Design review of a minibinder for a Hymenobacter pullulanase all-beta domain

A phenylalanine in a loop near the target's N-terminus stood out at this site, with side chains from the binder's first and fifth helices gathered against its ring. The target was a pullulanase all-beta domain-containing protein from Hymenobacter, and the starting design was a 94-residue minibinder.

Target sequence: MGAHPAFRLPTQELIAQHLKFLPGLPPSTIGYQLIDHAGGDFWPTITVLFNGTGQVAALPVPAGKYNAVLRGLKINQHGLGPVVSSGTVEVAGSSALVLVQ

Starting binder sequence: QLNPYMVYLIAREAAKRFGGGAKDFYKDVKKLYKKAVGVDEDEDDDDKILAKGELVMSEKDYKKELKKIMKKWMKKLPKGQKLFIAELMYLFYL

Folding the sequences together gives this model.
Amino acid sequence: MGAHPAFRLPTQELIAQHLKFLPGLPPSTIGYQLIDHAGGDFWPTITVLFNGTGQVAALPVPAGKYNAVLRGLKINQHGLGPVVSSGTVEVAGSSALVLVQ
Amino acid sequence: QLNPYMVYLIAREAAKRFGGGAKDFYKDVKKLYKKAVGVDEDEDDDDKILAKGELVMSEKDYKKELKKIMKKWMKKLPKGQKLFIAELMYLFYL
């Protein structure tokens, strides 16, 4: 993740263009996307999700096929397995999930 | 280069979504951002603060101060929110 330019956008204009906070989230959850190869990143879309509740939560994520690269404390840029969103993605309590396309 | 504007927006969202101690985390990030862009410490208007786009703090110094803030709130936030701070530190390479 340190080598991913999507997290190092140099100007406010690029950040406004590429960083989108997800709408419709339950309380105590955070979700955002870095879209359109932000900063020239290899991945077209990076989705960052965090569930701050103590229970599994279904977070609104645009429908589609994703690959998980961070789940809880596990990280693998080559993939931790596919995740298919029907419009929501389940995230375990007190956990993060980072999805890429 | 880690952009302080991006960190500020995410911290503000955390304050909105978590409430409680996350509002104080956001205040710490906002104070650092004002130093990083050379805005008056007393300026409180987010629109005026965020309109300043010129960094007067090096990335190295900003990251050092941000890491202190992140470590502080890793200890003070409720257990369920500690992992949010840890993941931000990882994602931003702090």
């Amino acid at each position: 993740m340190g080598a991913h330019p999507a997290f190092r956008l140099p100007t406010q204009e690029l950040i406004a263009q590429h960083l989108k906070f997800l709408p419709g989230l339950p309380p105590s959850t955070i979700g955002y996307q870095l879209i359109d190869h932000a900063g020239g990143d290899f991945w077209p879309t990076i989705t960052v999700l965090f569930n701050g509740t103590g229970q599994v939560a279904a977070l609104p994520v645009p429908a589609g096929k994703y690959n998980a690269v961070l789940r809880g404390l596990k990280i693998n840029q080559h993939g931790l397995g596919p995740v298919v969103s029907s419009g929501t993605v389940e995230v375990a309590g007190s956990s993060a999930l980072v999805l890429v396309q | 280069q880690l952009n302080p504007y991006m960190v500020y927006l995410i911290a503000r969202e955390a304050a909105k979504r978590f409430g409680g101690g996350a509002k104080d985390f956001y205040k710490d990030v906002k104070k650092l951002y004002k130093k990083a862009v050379g805005v008056d410490e007393d300026e409180d208007d987010d629109d005026k603060i965020l309109a300043k786009g010129e960094l007067v703090m090096s990335e190295k110094d900003y990251k050092k101060e941000l890491k202190k803030i992140m470590k502080k709130w890793m200890k003070k936030l409720p257990k369920g929110q500690k992992l949010f701070i840890a993941e931000l530190m990882y994602l931003f390479y702090l």

All structures and changes in binding were computed, and none was measured.

The first mutant altered the binder by M6E, and its predicted grip loosened. In helix 1, Met6 had rested against target Phe7, Ile15 and Leu34. Glutamate kept Ile15 and reached Leu19 but left the others, and its charge probably suited this hydrophobic patch poorly.

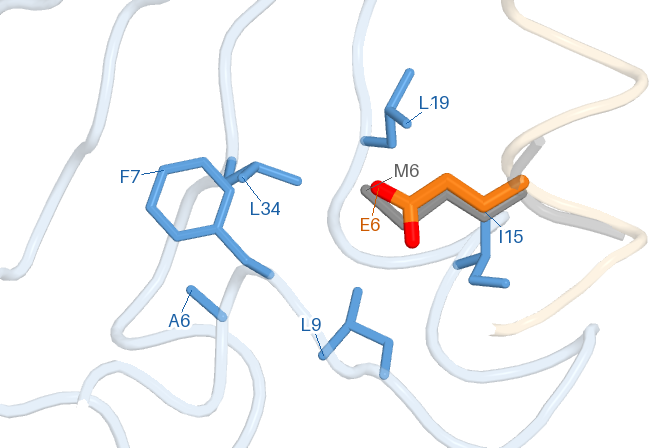
M6E near target Phe7, Ile15, Leu19 and Leu34, with the old side chain gray, the new one orange and target residues blue. In every panel, a dashed line is a polar contact in that particular model; the text goes by what most predictions agree on, which may be fewer bonds.

Modelled engagement by the Q1S/L50N mutant intensified, and it became the current lead. N-terminal Ser1 only grazed target Arg8 and Leu9, as glutamine had, and Asn50 in helix 3 kept the backbone hydrogen bond to target Gln12. Binder Glu87 newly met target Val48, but the contacts did not clearly explain the gain or single out either replacement.

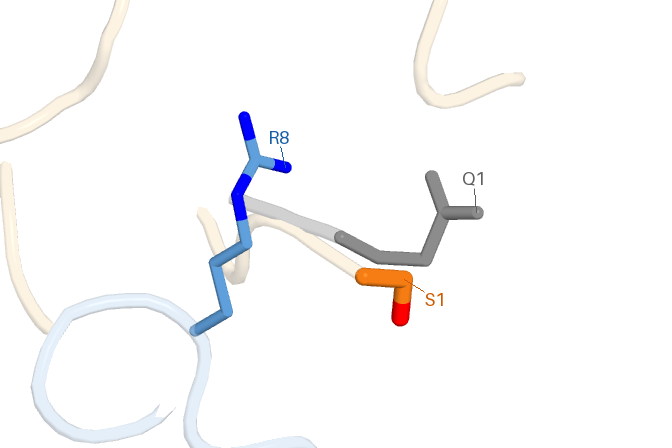
Q1S beside target Arg8.

The computed effect of F92Y, judged against the current lead, was a large reduction in binding. The helix 5 ring stayed on target Phe7, and the added hydroxyl hydrogen-bonded to target Tyr32. Accommodating that polar group may have cost more than the bond returned. A salt bridge from binder Glu59 to target Arg8 also disappeared.

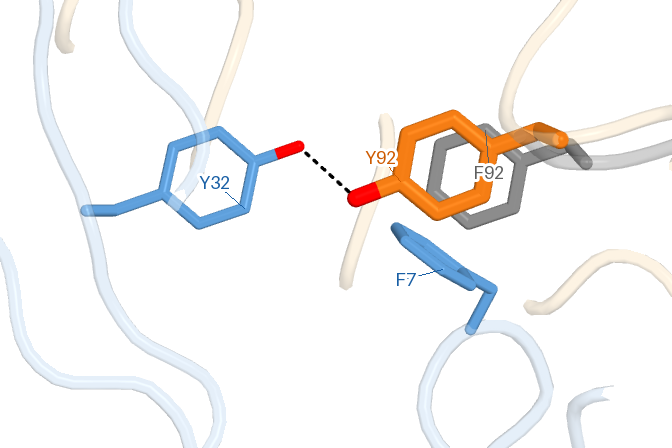
F92Y with target Phe7 and Tyr32.

The F84M mutant was predicted to lose much affinity. Phe84 in helix 5 had spanned target Ile30 and Phe50, whereas methionine reached only Ile30. Binder Phe18 also lost Phe50, although binder Glu87 gained it, suggesting that the ring at 84 had supported an aromatic cluster.

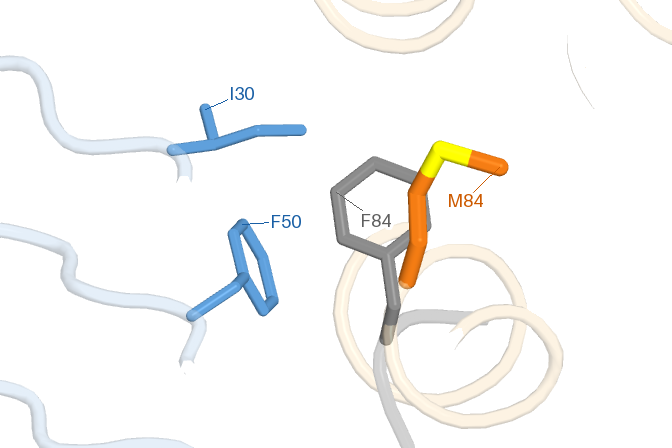
F84M with target Ile30 and Phe50.

The L91N mutant, modelled in the complex, seemed a far weaker binder. Leu91 in helix 5 had nestled among target Met1, Phe7 and Val48, and asparagine retained only Phe7. A polar amide was presumably a poor match for these nonpolar neighbours.

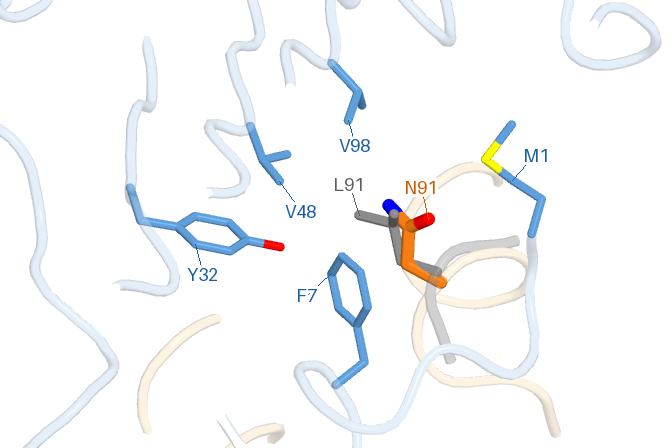
L91N among target Met1, Phe7 and Val48.

The likely effect of M6A/Y90F was much weaker modelled binding. Ala6 still touched target Ile15 but fell short of Phe7 and Leu9. Phe90 in helix 5 stayed on target Leu70 and Ile75 but lost the tyrosine's packing and hydrogen bond with Met1. Either loss could have been responsible.

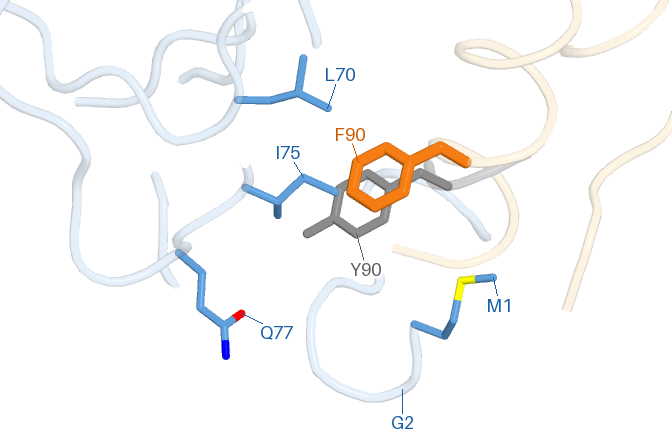
Y90F near target Met1, Leu70, Ile75 and Gln77.

Shortening a helix 5 side chain by E87D loosened the binder's predicted grip. Glu87 had lain against target Val48 and Ala96, while aspartate touched Phe50 instead. Since the charge was unchanged, glutamate's extra reach probably mattered.

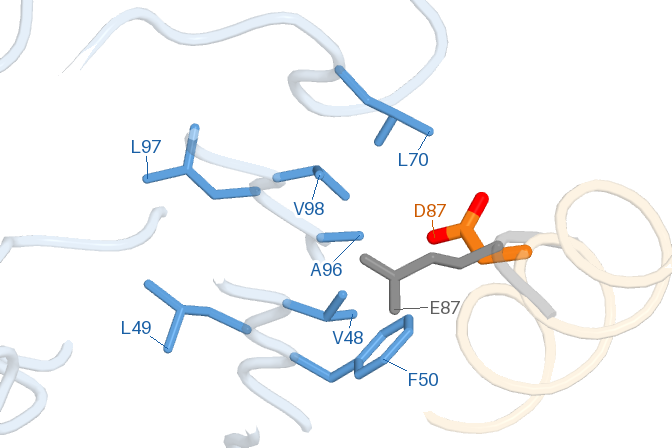
E87D with target Val48, Phe50 and Ala96.

Computed engagement by the E13Y/F84W mutant waned sharply. Tyr13 in helix 1 kept glutamate's contacts with target Phe21 and Ile30 and added a hydrogen bond to the Gly31 backbone, while Trp84 still met target Ile30 and Phe50. However, binder Leu9 and Ile10 both lost target Phe21. The larger rings may have displaced neighbouring packing, though their effects could not be separated.

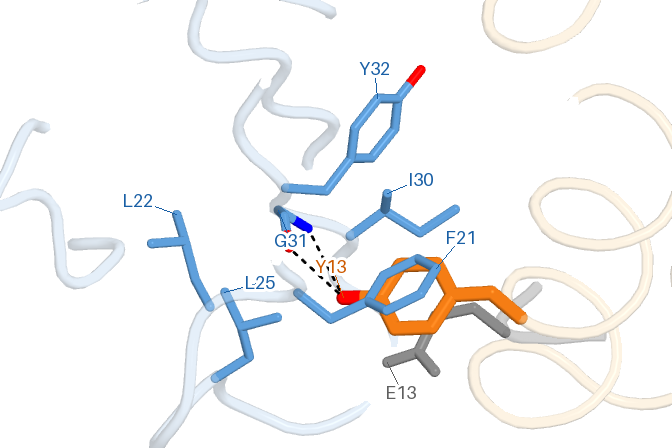
E13Y near target Phe21, Ile30 and Gly31.

Against the current lead, F92M brought a large reduction in predicted binding. Phe92 had leaned on target Phe7, but methionine found no lasting partner, and binder Met6 traded target Phe7, Leu9 and Ile15 for Leu34. Together with F92Y, this suggested a preference for a wholly nonpolar ring.

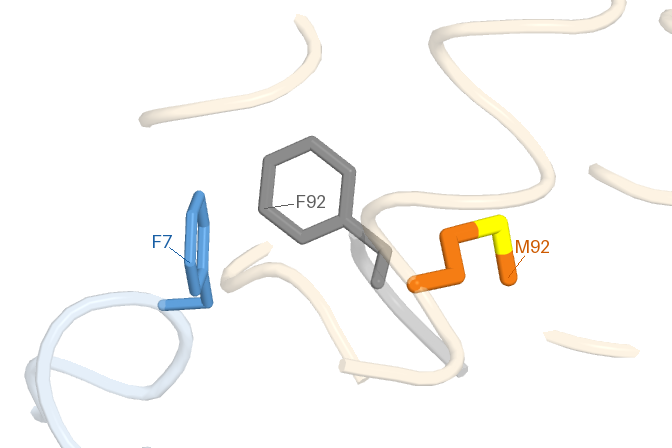
F92M beside target Phe7.

The R17V mutant was expected to lose a great deal of affinity. From helix 1, Arg17 had hydrogen-bonded to the backbone of target Leu25, Pro26 and Thr29, with a main-chain bond to Ser28. Valine touched Ser28, Thr29 and Ile30 but made none of those bonds. This target loop apparently needed a long hydrogen-bond donor.

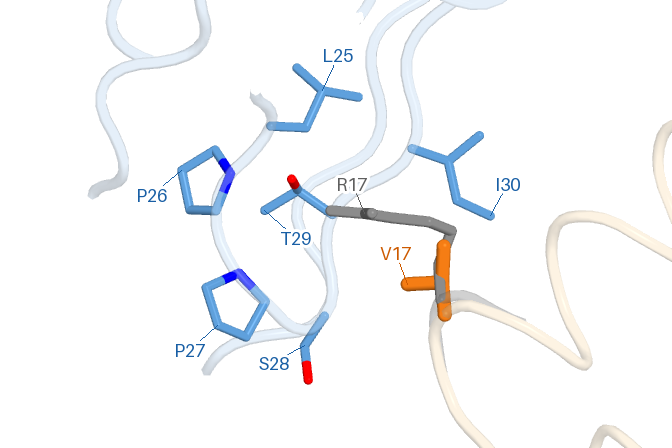
R17V along the target stretch from Leu25 to Ile30.

In the modelled complex, L9M/N50D appeared to bind far more weakly. Binder Leu9 in helix 1 had sat against target Leu19 and Phe21, which methionine merely brushed. Asp50 preserved the backbone bond to target Gln12 but introduced a charge. Looser packing was a plausible cause, though neither replacement was tried alone.

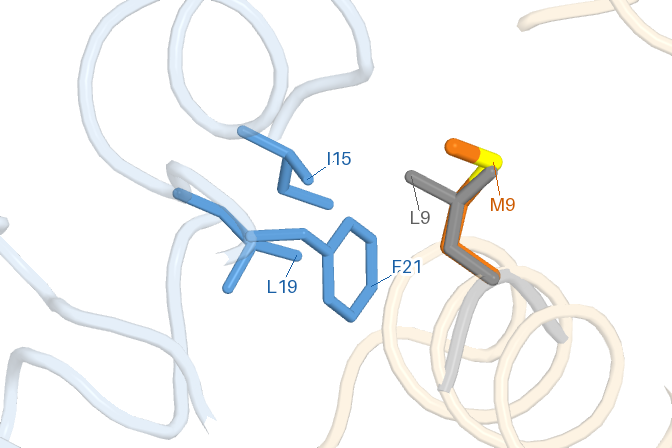
L9M with target Ile15, Leu19 and Phe21.

With I10V/F84M, binding was predicted to become much weaker. Ile10 in helix 1 had touched target Phe21 and Tyr32, and the smaller valine kept only Tyr32. Met84 this time held target Phe50 and lost Ile30. Because F84M had been costly alone, valine's share remained unknown.

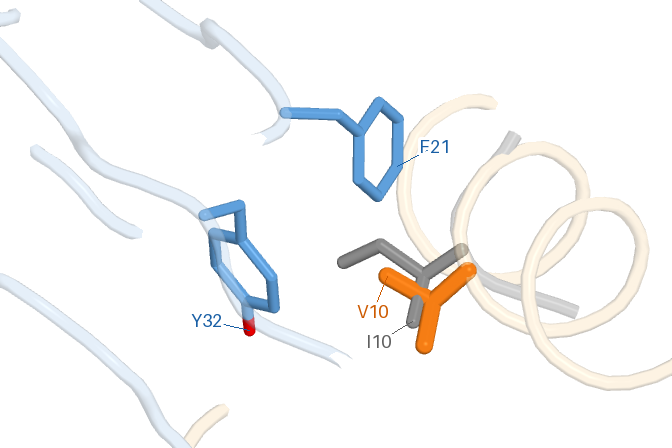
I10V with target Phe21 and Tyr32.

The N3Y replacement tightened the binder's predicted grip and joined Q1S/L50N in the current lead. At the start of helix 1, Asn3 had bonded to the backbone of target Pro10 and touched Ile15, whereas tyrosine lay against Arg8, whose charged group can pair well with an aromatic ring. Binder Ser1 now packed against Arg8 and bonded to its backbone, and binder Leu2 formed a main-chain bond with target Leu9. This closer fit seemingly outweighed losing the Glu59 salt bridge and the bond from binder Tyr33 to target Gln12.

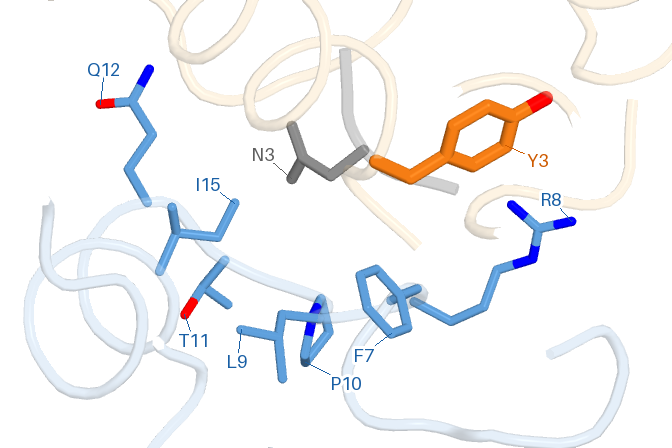
N3Y near target Arg8, Leu9, Pro10 and Ile15.

Predicted engagement by the Y3H mutant waned. Histidine left target Arg8 for Pro10, Thr11 and Ile15, and the new hydrogen bonds from binder Ser1 and Leu2 vanished. Tyrosine had probably helped hold the binder's N-terminus along the target loop.

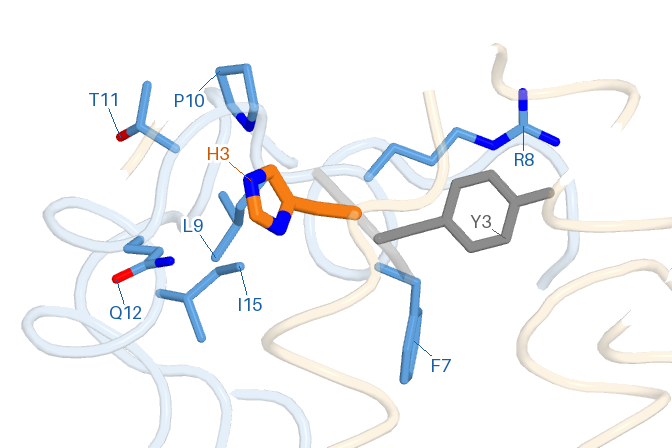
Y3H near target Arg8, Pro10, Thr11 and Ile15.

Judged against the current lead, L91F reduced computed binding. Phenylalanine kept target Phe7 but exchanged Met1 and Val48 for Val98, and adjacent binder Tyr90 lost its bond to target Met1 and its contact with Leu70. Taken with L91N, this implied that the pocket selected for leucine's shape as well as its hydrophobicity.

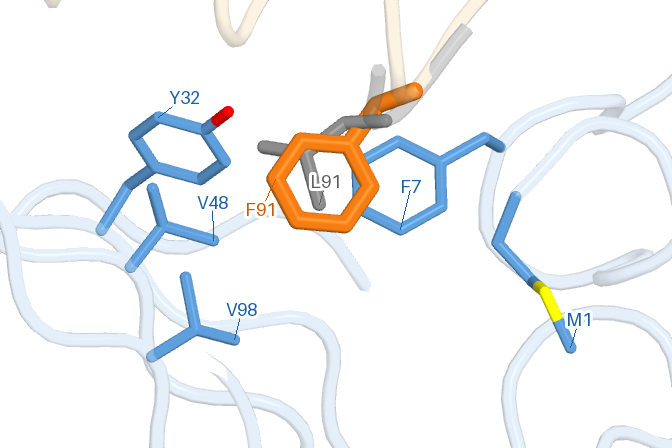
L91F among target Met1, Phe7, Val48 and Val98.

The F84L mutant was expected to lose affinity. Leucine still reached target Ile30 and Phe50, so its own contacts did not explain the decline, although others slipped, including binder Glu87 on target Ala96. A branched side chain perhaps filled the space less well than a flat ring.

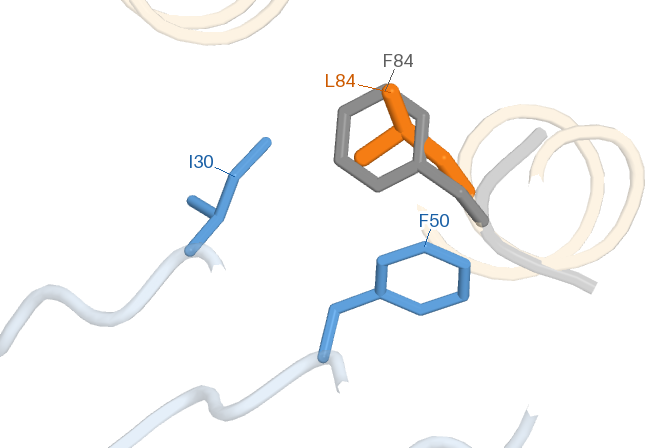
F84L with target Ile30 and Phe50.

The S1Q mutant, which restored the original residue, seemed a far weaker binder when modelled. Glutamine only skimmed target Arg8, Leu9 and Pro10, giving up serine's bond to the Arg8 backbone, and binder Leu2 came away from target Gln12 and Ile15. This isolated a benefit of serine, at least alongside Tyr3, possibly because its small size allowed a close approach.

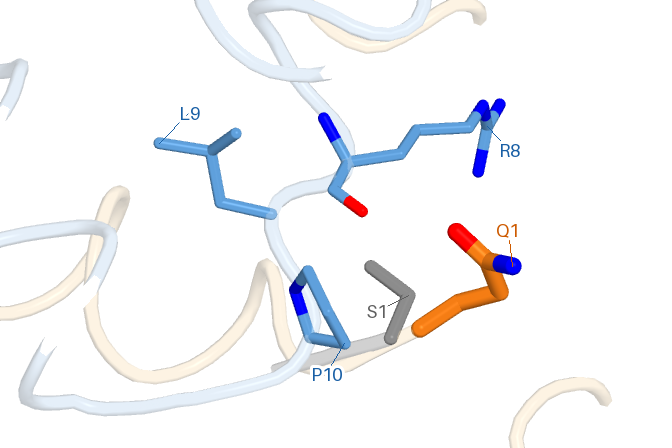
S1Q beside target Arg8, Leu9 and Pro10.

The best design overall was Q1S/N3Y/L50N, which had a confidently modelled interface and was predicted to bind far better than the start.

Final binder sequence: SLYPYMVYLIAREAAKRFGGGAKDFYKDVKKLYKKAVGVDEDEDDDDKINAKGELVMSEKDYKKELKKIMKKWMKKLPKGQKLFIAELMYLFYL

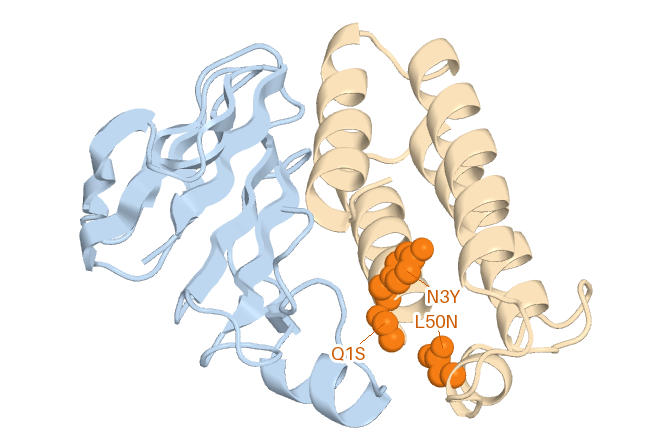
The whole final complex, with the target pale blue, the binder pale orange and the Q1S/N3Y/L50N side chains as orange spheres.

The predictions favored a binder whose N-terminus followed the target loop at Arg8 and Leu9, with a small hydrogen-bonding Ser1, main-chain pairing from Leu2 and the ring of Tyr3. They also favored nonpolar binder Met6, Leu91 and Phe92 around target Phe7, a phenyl ring at binder position 84 against target Ile30 and Phe50, the reach of binder Glu87, and binder Arg17 donating hydrogen bonds to the target backbone. Binder Leu9, Ile10 and Glu13 covered target Phe21, and binder Tyr90 met target Met1, but these positions, like Asn50, were only changed in paired replacements. The predictions disfavored adding charge or polarity around target Phe7, shortening the long side chains, and reshaping well-fitted hydrophobic ones, even when a new hydrogen bond came with the change.